# Mutating an antibody Fv against a GIY-YIG domain-containing protein

The target is a GIY-YIG domain-containing protein from Halomonadaceae.

Target sequence: MALTTTTWYLYLLECRRGTYVGITNDLTKRYQAHRTGKGARYTRAHPPTALLGAQPFPDRATASQAEYRLKQRTPDQKRHWARQWPVEGWHPESE

Starting Fv, numbered sequentially along each chain: VH: QVQLVQSGAEVKKPGASVKVSCKASGYSFFSGILHWVRQAPGQGLEWMGYILTLLGLTKYNEKFKGKATMTSDTSASTAYMELSSLRSDDTAVYYCARQMKISRNGIYWGQGTTVTVSS VL: DIVMTQSPSTLSASVGDRVTITCKASQSVRKRLAWYQQKPGKAPKLLISDASNLQSGVPSRFSGSGSGTEFTLTISSLQPDDFATYFCQQSIFFTLTFGQGTKLEIK

The predicted pose of the binder on its target:
């Protein structure tokens, strides 16, 4: 039996204004939280319109380190990063 | 297509250090994962670690912590691996290998850099 | 840390034979498994990605199967050019680990 591990994602949202960088172990649940104003202060003010990309990580600590680094990139670099990490087969289901 | 061109062969004495470079050419790739892999003569492939080239984050195989140092220069599309305190058993071919999520066809390998450590 | 175990370590076979090489992972790698061919003095050559996706330019006699923890590489009719060393490699969570290799030798 493989060890139980939970995949963590570093993700980038398109918002009404700008973009939002975050991490989660459940993309759908987190995206819905952002859409309903329960995710973050920024996305409450600027609701998300799309998930631009998500990179998987083996644990929260690694995703969090990457989150810190990605937040320091320019908007163009963030979007370029997201384009390399498309979320295949993902949909914001169960609305 | 992404191509990876590595620096040339090195001959070093025990105790020296070496810095191997890996330059990407082709499309922009300042995001993605660059791996370093070694192969000693007659041996299998041994993963040394990776660097997330845009983010500068590294993960080392525990065996190589303190031995290898990985860095990148995204403006030059070049990654580096420095090996310190070389010993004869560090003699190997060192490969860089690029992994990008959108390339479902796997990993692009550099041509390898032979490092020979002679006593 | 994921350990990849190949079997057999050495395989002797004749031209025309069907050969199978097995790779086992210590935990699930889903389908993030690749197969490589390597000849002396050369960088590894990718044959199969994502367990079963044959790479462009690789002869159709090569095939891969499996998911999770057990994977196979099959060569349906061995050719002289196929005598080489074969490695499996996993890339889940971006830590690469390789099987120890299978040397395919002429009988």
């Amino acid at each position: 039996m493989a060890l139980t591990t939970t995949t963590w994602y570093l993700y980038l949202l398109e918002c009404r204004r700008g973009t939002y960088v975050g991490i989660t172990n459940d993309l759908t649940k987190r995206y819905q939280a952002h859409r309903t104003g329960k995710g973050a202060r920024y996305t409450r003010a600027h609701p998300p319109t799309a998930l631009l990309g998500a990179q998987p990580f083996p644990d929260r600590a690694t995703a969090s380190q990457a989150e810190y680094r990605l937040k320091q990139r320019t908007p163009d670099q963030k979007r370029h990063w997201a384009r390399q990490w498309p979320v295949e087969g993902w949909h914001p289901e169960s609305e | 297509q992404v191509q990876l061109v590595q620096s040339g062969a090195e001959v070093k004495k025990p105790g020296a250090s070496v810095k191997v470079s890996c330059k990407a050419s082709g499309y922009s790739f300042f995001s993605g994962i660059l791996h370093w892999v070694r192969q000693a003569p007659g041996q299998g492939l041994e993963w040394m670690g990776y660097i997330l080239t845009l983010l500068g984050l590294t993960k080392y195989n525990e065996k190589f912590k303190g031995k290898a140092t990985m860095t990148s220069d995204t403006s030059a599309s070049t990654a580096y691996m420095e090996l310190s305190s070389l010993r004869s058993d560090d003699t190997a071919v060192y490969y860089c290998a690029r992994q990008m999520k959108i390339s479902r066809n796997g990993i692009y390998w550099g041509q390898g850099t032979t490092v020979t450590v002679s006593s | 840390d994921i350990v990849m175990t190949q079997s057999p370590s050495t395989l002797s076979a004749s031209v025309g034979d069907r050969v199978t090489i097995t790779c086992k992972a210590s935990q699930s790698v889903r389908k993030r498994l690749a197969w490589y061919q390597q000849k002396p003095g050369k960088a590894p050559k990718l044959l199969i990605s994502d367990a079963s996706n044959l790479q462009s330019g690789v002869p159709s006699r090569f095939s891969g199967s499996g998911s999770g923890t057990e994977f196979t590489l099959t060569i349906s009719s061995l050719q002289p050019d196929d005598f080489a060393t074969y490695f499996c490699q996993q890339s889940i969570f971006f830590t690469l680990t390789f099987g120890q290799g299978t040397k395919l030798e002429i009988k």

All structures and binding effects here are computed predictions rather than measurements.

1. Could light F93Y + F94I weaken the interaction with the target? Yes, it is predicted to weaken it greatly. In the starting design, which remains the baseline, these CDR-L3 rings cover neighboring patches: light Phe93 rests on target Thr7, Phe57 and Pro58, and light Phe94 on target Gln55, Pro56 and Trp85. The variant cannot be placed reliably, so contacts do not reveal which mutation is responsible.

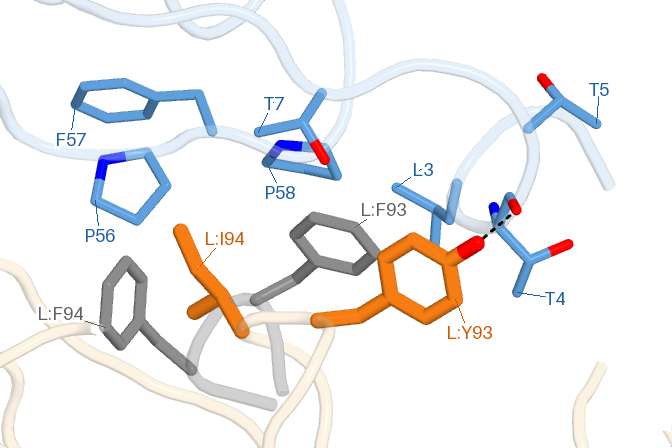
Light F93Y + F94I near target Thr7, Pro56, Phe57 and Pro58, with old side chains gray, new ones orange and target residues blue. Each close-up shows one of several predicted models, with close polar atoms joined by dashes; the text goes by what most predictions agree on, which may be fewer bonds.

2. Does binding rise after heavy L52Q + G56E? Yes, predicted binding rises. In CDR-H2, heavy Leu52 lies against target Phe57, whereas glutamine hydrogen-bonds to target Gln55. Heavy Gly56 only grazes target Arg69, whereas glutamate makes a backbone hydrogen bond to it and a salt bridge with target Arg73. Either polar pairing could explain the gain, and both mutations join the baseline.

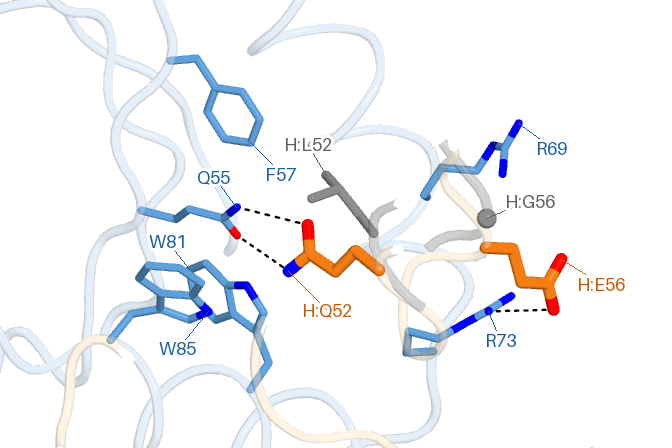
Heavy L52Q + G56E with target Gln55, Phe57, Arg69 and Arg73.

3. Does heavy L55K + E56I make the antibody less effective at binding? Yes, far less effective in the prediction. In the baseline, heavy Leu55 nestles against target Leu70 and Trp81, while heavy Glu56 pairs with target Arg73. No dependable pose emerges for the variant. Putting a positive charge on a hydrophobic patch while removing the acid beside two arginines is a plausible cause.

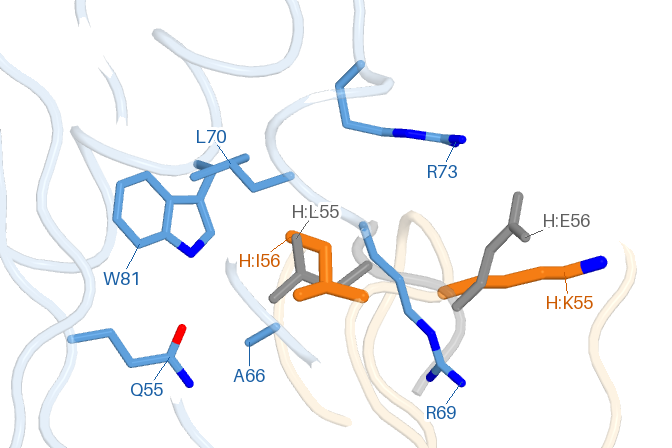
Heavy L55K + E56I with target Arg69, Leu70, Arg73 and Trp81.

4. True or false: heavy T58I + light F94S would cost some binding? False; it is predicted to gain binding. Heavy position 58 in CDR-H2 has no lasting target contact before or after. Light Phe94 sits on target Pro56 and Trp85, while the small serine only brushes target Gln55 and Trp85. Elsewhere, heavy Leu54 gains target His80 and heavy Leu57 loses target Gln65. These contacts do not clearly explain the gain. Both mutations enter the baseline.

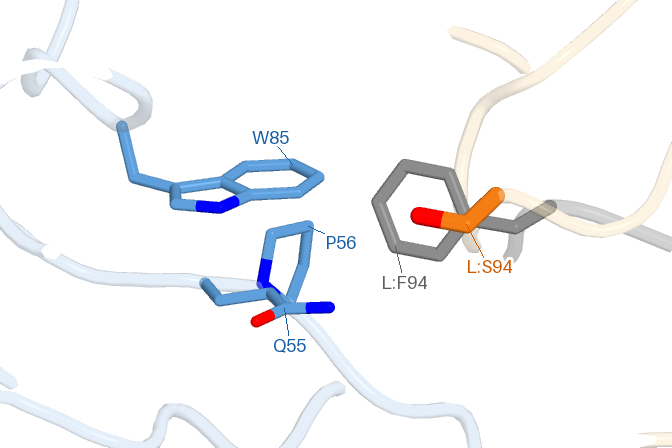
Light F94S with target Gln55, Pro56 and Trp85.

5. Should the heavy R104V + light F93M variant bind worse than the baseline? Yes, it is expected to bind worse. Neither residue at heavy position 104 in CDR-H3 steadily touches the target. Light Phe93 spans target Thr7, Pro56, Phe57 and Pro58, but methionine keeps only Thr7 and Pro58. New contacts to target Pro56 from heavy Ile102 and light Ser94 do not compensate. The missing ring is the likelier cause, though it is not tested alone.

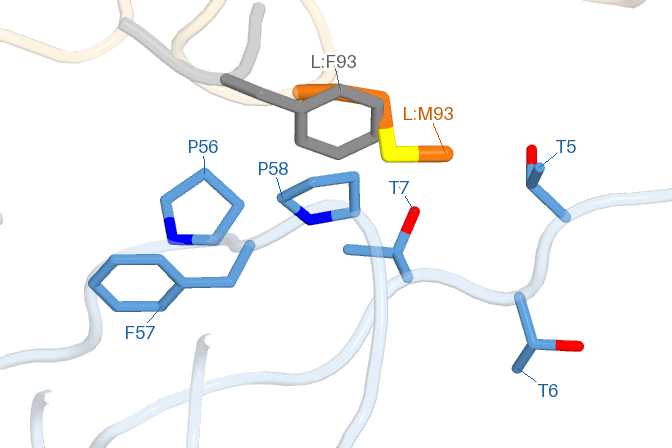
Light F93M with target Thr7, Pro56, Phe57 and Pro58.

6. Could heavy K101T + R104K weaken the interaction? Unlikely; it is predicted to stay similar. In CDR-H3, heavy Lys101 leans on target Gln84. Threonine keeps that contact, hydrogen-bonds to the same residue's backbone and reaches target Trp85, while heavy position 104 stays unengaged. The extra contacts bring no evident benefit, and the baseline stands.

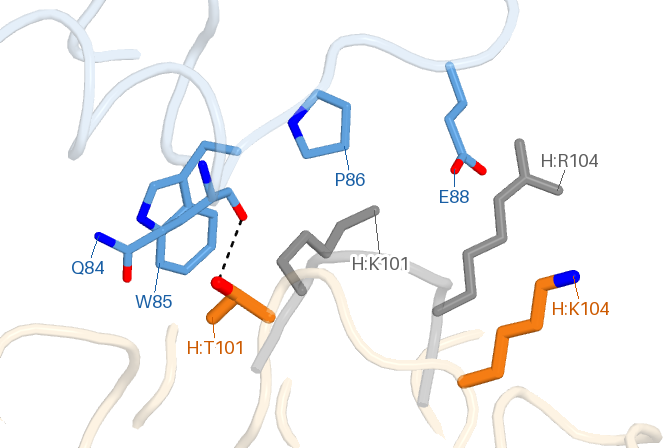
Heavy K101T + R104K with target Gln84, Trp85, Pro86 and Glu88.

7. Does heavy F30W + L54F render the antibody less effective? Yes, modelled binding is much weaker. Heavy Phe30 in CDR-H1 skims target His80 and Gln84, while tryptophan settles on target Gln77 and His80. Heavy Leu54 fits against target Gln77, His80 and Trp81; phenylalanine exchanges His80 for packing and a backbone hydrogen bond with target Arg73. The contacts do not explain so large a loss, though bigger rings may fit this helical surface poorly.

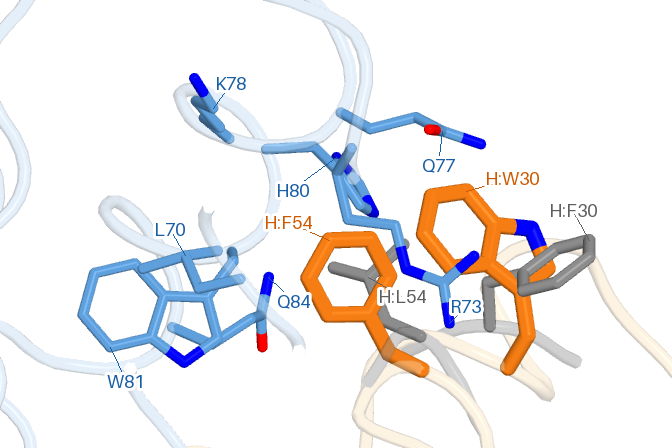
Heavy F30W + L54F with target Arg73, Gln77, His80 and Trp81.

8. Does binding rise after light I92W + F93T? No, predicted binding falls steeply. Light Ile92 hardly reaches target Pro56, whereas light Phe93 covers target Thr7 and Pro56 through Pro58. The variant has no trustworthy pose. A short, polar threonine probably cannot replace the ring, and the bulky tryptophan may add to the problem.

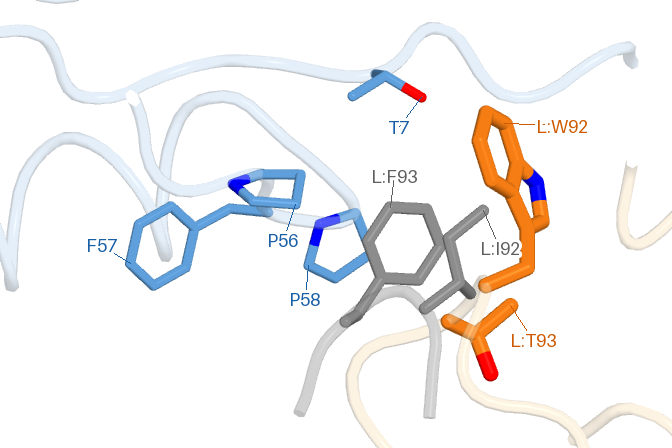
Light I92W + F93T laid onto the baseline's pose, with target Thr7, Pro56, Phe57 and Pro58.

9. True or false: heavy S31H + L57W would cost some binding? True, binding is predicted to drop. Histidine keeps the hydrogen bond that heavy Ser31 makes to target His80 and adds packing there. Heavy Leu57 touches target Ala66, and tryptophan extends to target Phe57 and Thr62 as well. The broader contact leaves the loss unexplained.

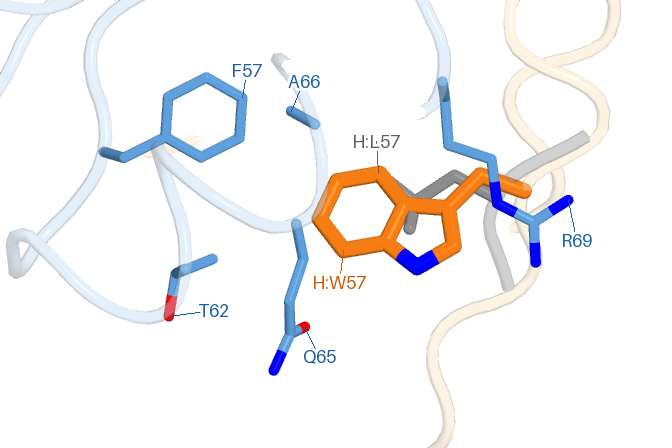
Heavy L57W with target Phe57, Thr62 and Ala66.

10. Should light R30F + S94G bind worse than the baseline? Yes, it is expected to be far worse. Light Arg30 in CDR-L1 hydrogen-bonds to target Tyr9, and light Ser94 sits at the edge of target Gln55 and Trp85. Neither replacement holds a steady contact. The lost hydrogen bond may matter, and glycine may also loosen CDR-L3.

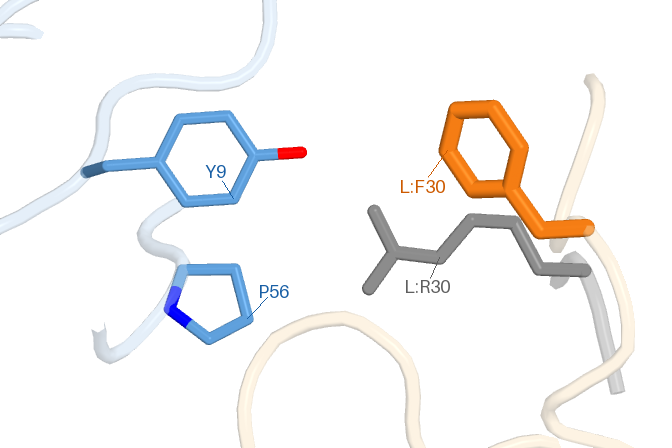
Light R30F with target Tyr9 and Pro56.

11. Could heavy Q52F + light F93T weaken the interaction? Yes, the computed loss is large. The mutations remove the amide that bonds to target Gln55 and the ring that covers the patch around target Phe57. Either loss could contribute, but the variant's placement is too uncertain to assign new contacts.

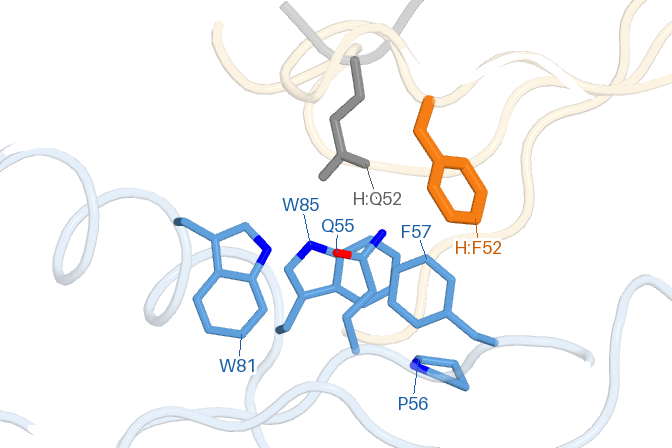
Heavy Q52F with target Gln55, Phe57, Trp81 and Trp85.

12. Does binding rise after heavy S31D + K101F? No, predicted binding stays flat. Aspartate preserves the hydrogen bond from heavy position 31 to target His80. Phenylalanine at heavy position 101 touches target Gln84, as lysine does, and adds target Trp85. Both replacements seem to fill the old roles, and neither is carried forward.

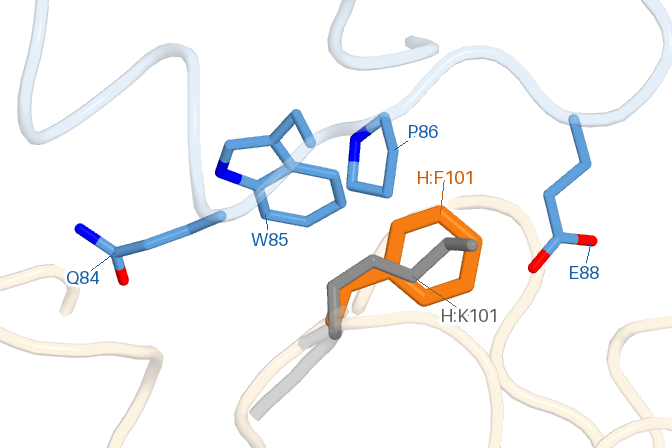
Heavy K101F with target Gln84, Trp85 and Pro86.

13. Does heavy S31R + L54Y make the antibody less effective? Yes, it is predicted to bind far less well. Heavy Ser31 and Leu54 both meet target His80, the leucine also lying against target Gln77 and Trp81. The variant yields no reliable pose, so crowding of this helix by two larger side chains is only a possible explanation.

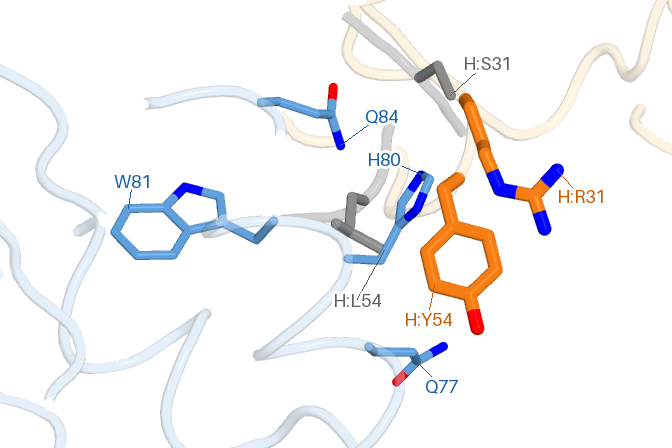
Heavy S31R + L54Y laid onto the baseline's pose, with target Gln77, His80, Trp81 and Gln84.

14. True or false: heavy E56D + K101S would cost some binding? False; computed binding is retained. The shorter acid keeps the backbone hydrogen bond to target Arg69 and moves its salt bridge from target Arg73 to Arg69, suggesting that either arginine can serve. Heavy Ser101 only grazes target Gln84 and Pro86, so the lysine's packing appears dispensable. The baseline is unchanged.

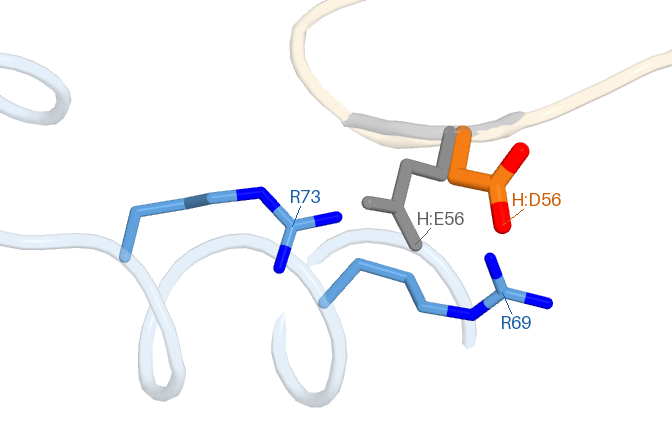
Heavy E56D with target Arg69 and Arg73.

15. Should heavy K101Y + light F93V bind worse than the baseline? Yes, far worse by prediction. The pose shifts, and heavy Tyr101 meets target Pro86 instead of Gln84. Light Val93 scarcely reaches the patch that phenylalanine covers. Since heavy position 101 tolerates several other residues, the smaller side chain at light position 93 is the stronger suspect.

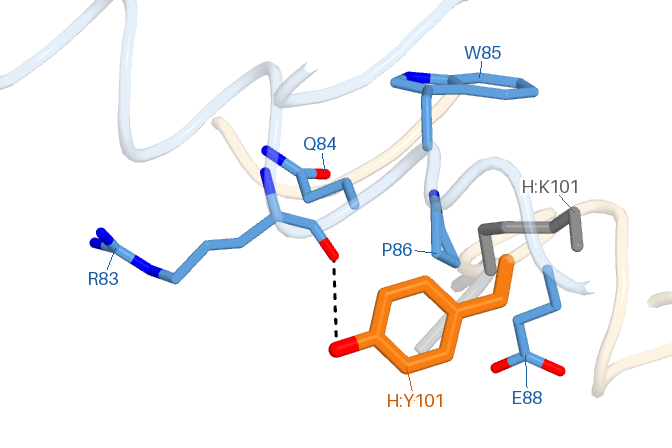
Heavy K101Y with target Gln84, Trp85 and Pro86.

16. Could heavy S31R + light F93L weaken the interaction? Yes, it is predicted to weaken it sharply. Heavy Arg31 rests on target His80 without serine's hydrogen bond. Light Leu93 keeps target Thr7, Pro56 and Pro58 but loses target Phe57, and heavy Glu56 loses its backbone bond to target Arg69. Hydrophobicity alone may not replace ring-to-ring contact, although the new arginine could share the blame.

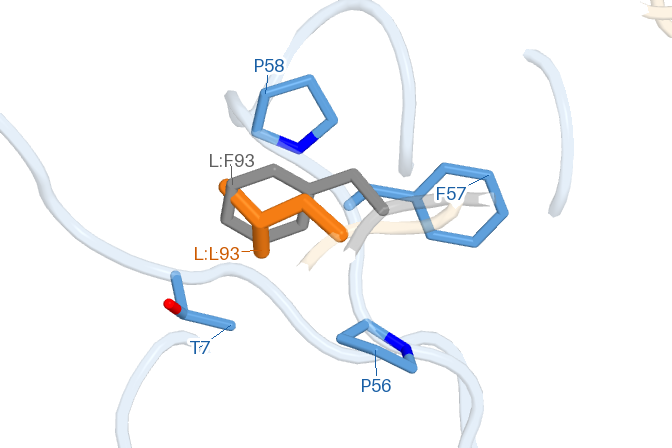
Light F93L with target Thr7, Pro56, Phe57 and Pro58.

17. Does binding rise after heavy G32N + I33E? No, modelled binding falls a long way. In CDR-H1, heavy Gly32 makes a backbone hydrogen bond to target Gln84, and heavy Ile33 lies on target Trp85. Their replacements make only glancing contacts, and heavy Gln52 loses its bond to target Gln55. Asparagine may disturb the loop, and a charged glutamate probably suits the tryptophan surface poorly.

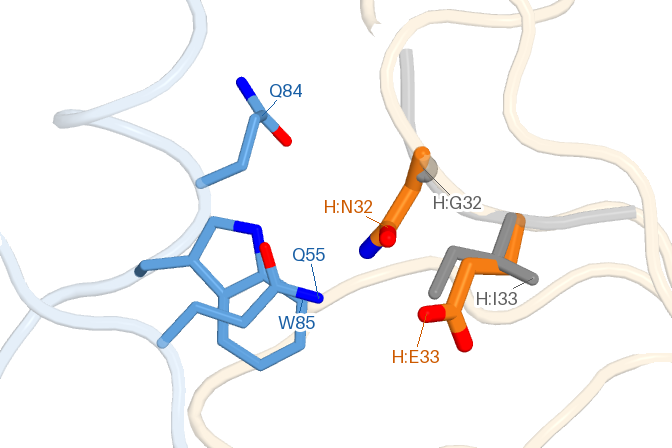
Heavy G32N + I33E with target Gln55, Gln84 and Trp85.

The best design carries heavy L52Q + G56E + T58I and light F94S. It is predicted to bind far better than the start, with moderate confidence in the modelled interface.

Final sequence: VH: QVQLVQSGAEVKKPGASVKVSCKASGYSFFSGILHWVRQAPGQGLEWMGYIQTLLELIKYNEKFKGKATMTSDTSASTAYMELSSLRSDDTAVYYCARQMKISRNGIYWGQGTTVTVSS VL: DIVMTQSPSTLSASVGDRVTITCKASQSVRKRLAWYQQKPGKAPKLLISDASNLQSGVPSRFSGSGSGTEFTLTISSLQPDDFATYFCQQSIFSTLTFGQGTKLEIK

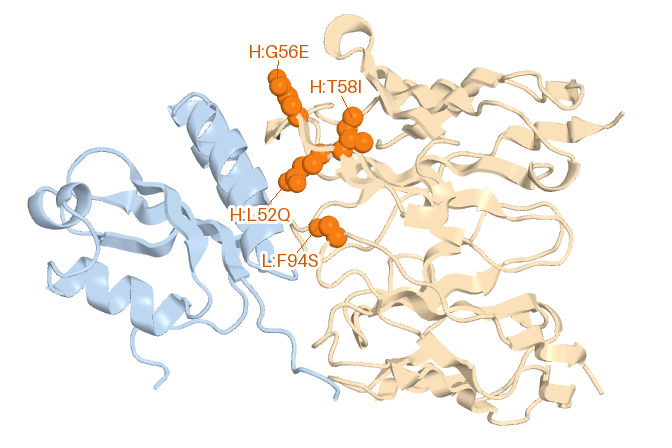
The whole final complex, with the target pale blue, the antibody pale orange and the side chains that differ from the start as orange spheres.

The predictions favor aliphatic side chains against the target's helices: heavy Leu54 on target Gln77, His80 and Trp81, heavy Leu55 on target Arg69, Leu70 and Trp81, and heavy Leu57 on target Ala66. They also favor heavy Ile33 on target Trp85 and light Phe93 across target Thr7 and Pro56 through Pro58. Every variant replacing that phenylalanine fares worse.

Among polar contacts, they favor an acid at heavy position 56 for target Arg69 or Arg73, heavy Gln52 for target Gln55, a small hydrogen-bonding residue at heavy position 31 for target His80, heavy Gly32 for target Gln84, and light Arg30 for target Tyr9. Heavy position 101 accepts varied side chains, and light position 94 needs no ring.

They disfavor larger rings at heavy positions 30, 54 and 57, arginine at heavy position 31, and charge at heavy positions 33 and 55. Because every trial pairs two mutations, each single-position preference remains an inference.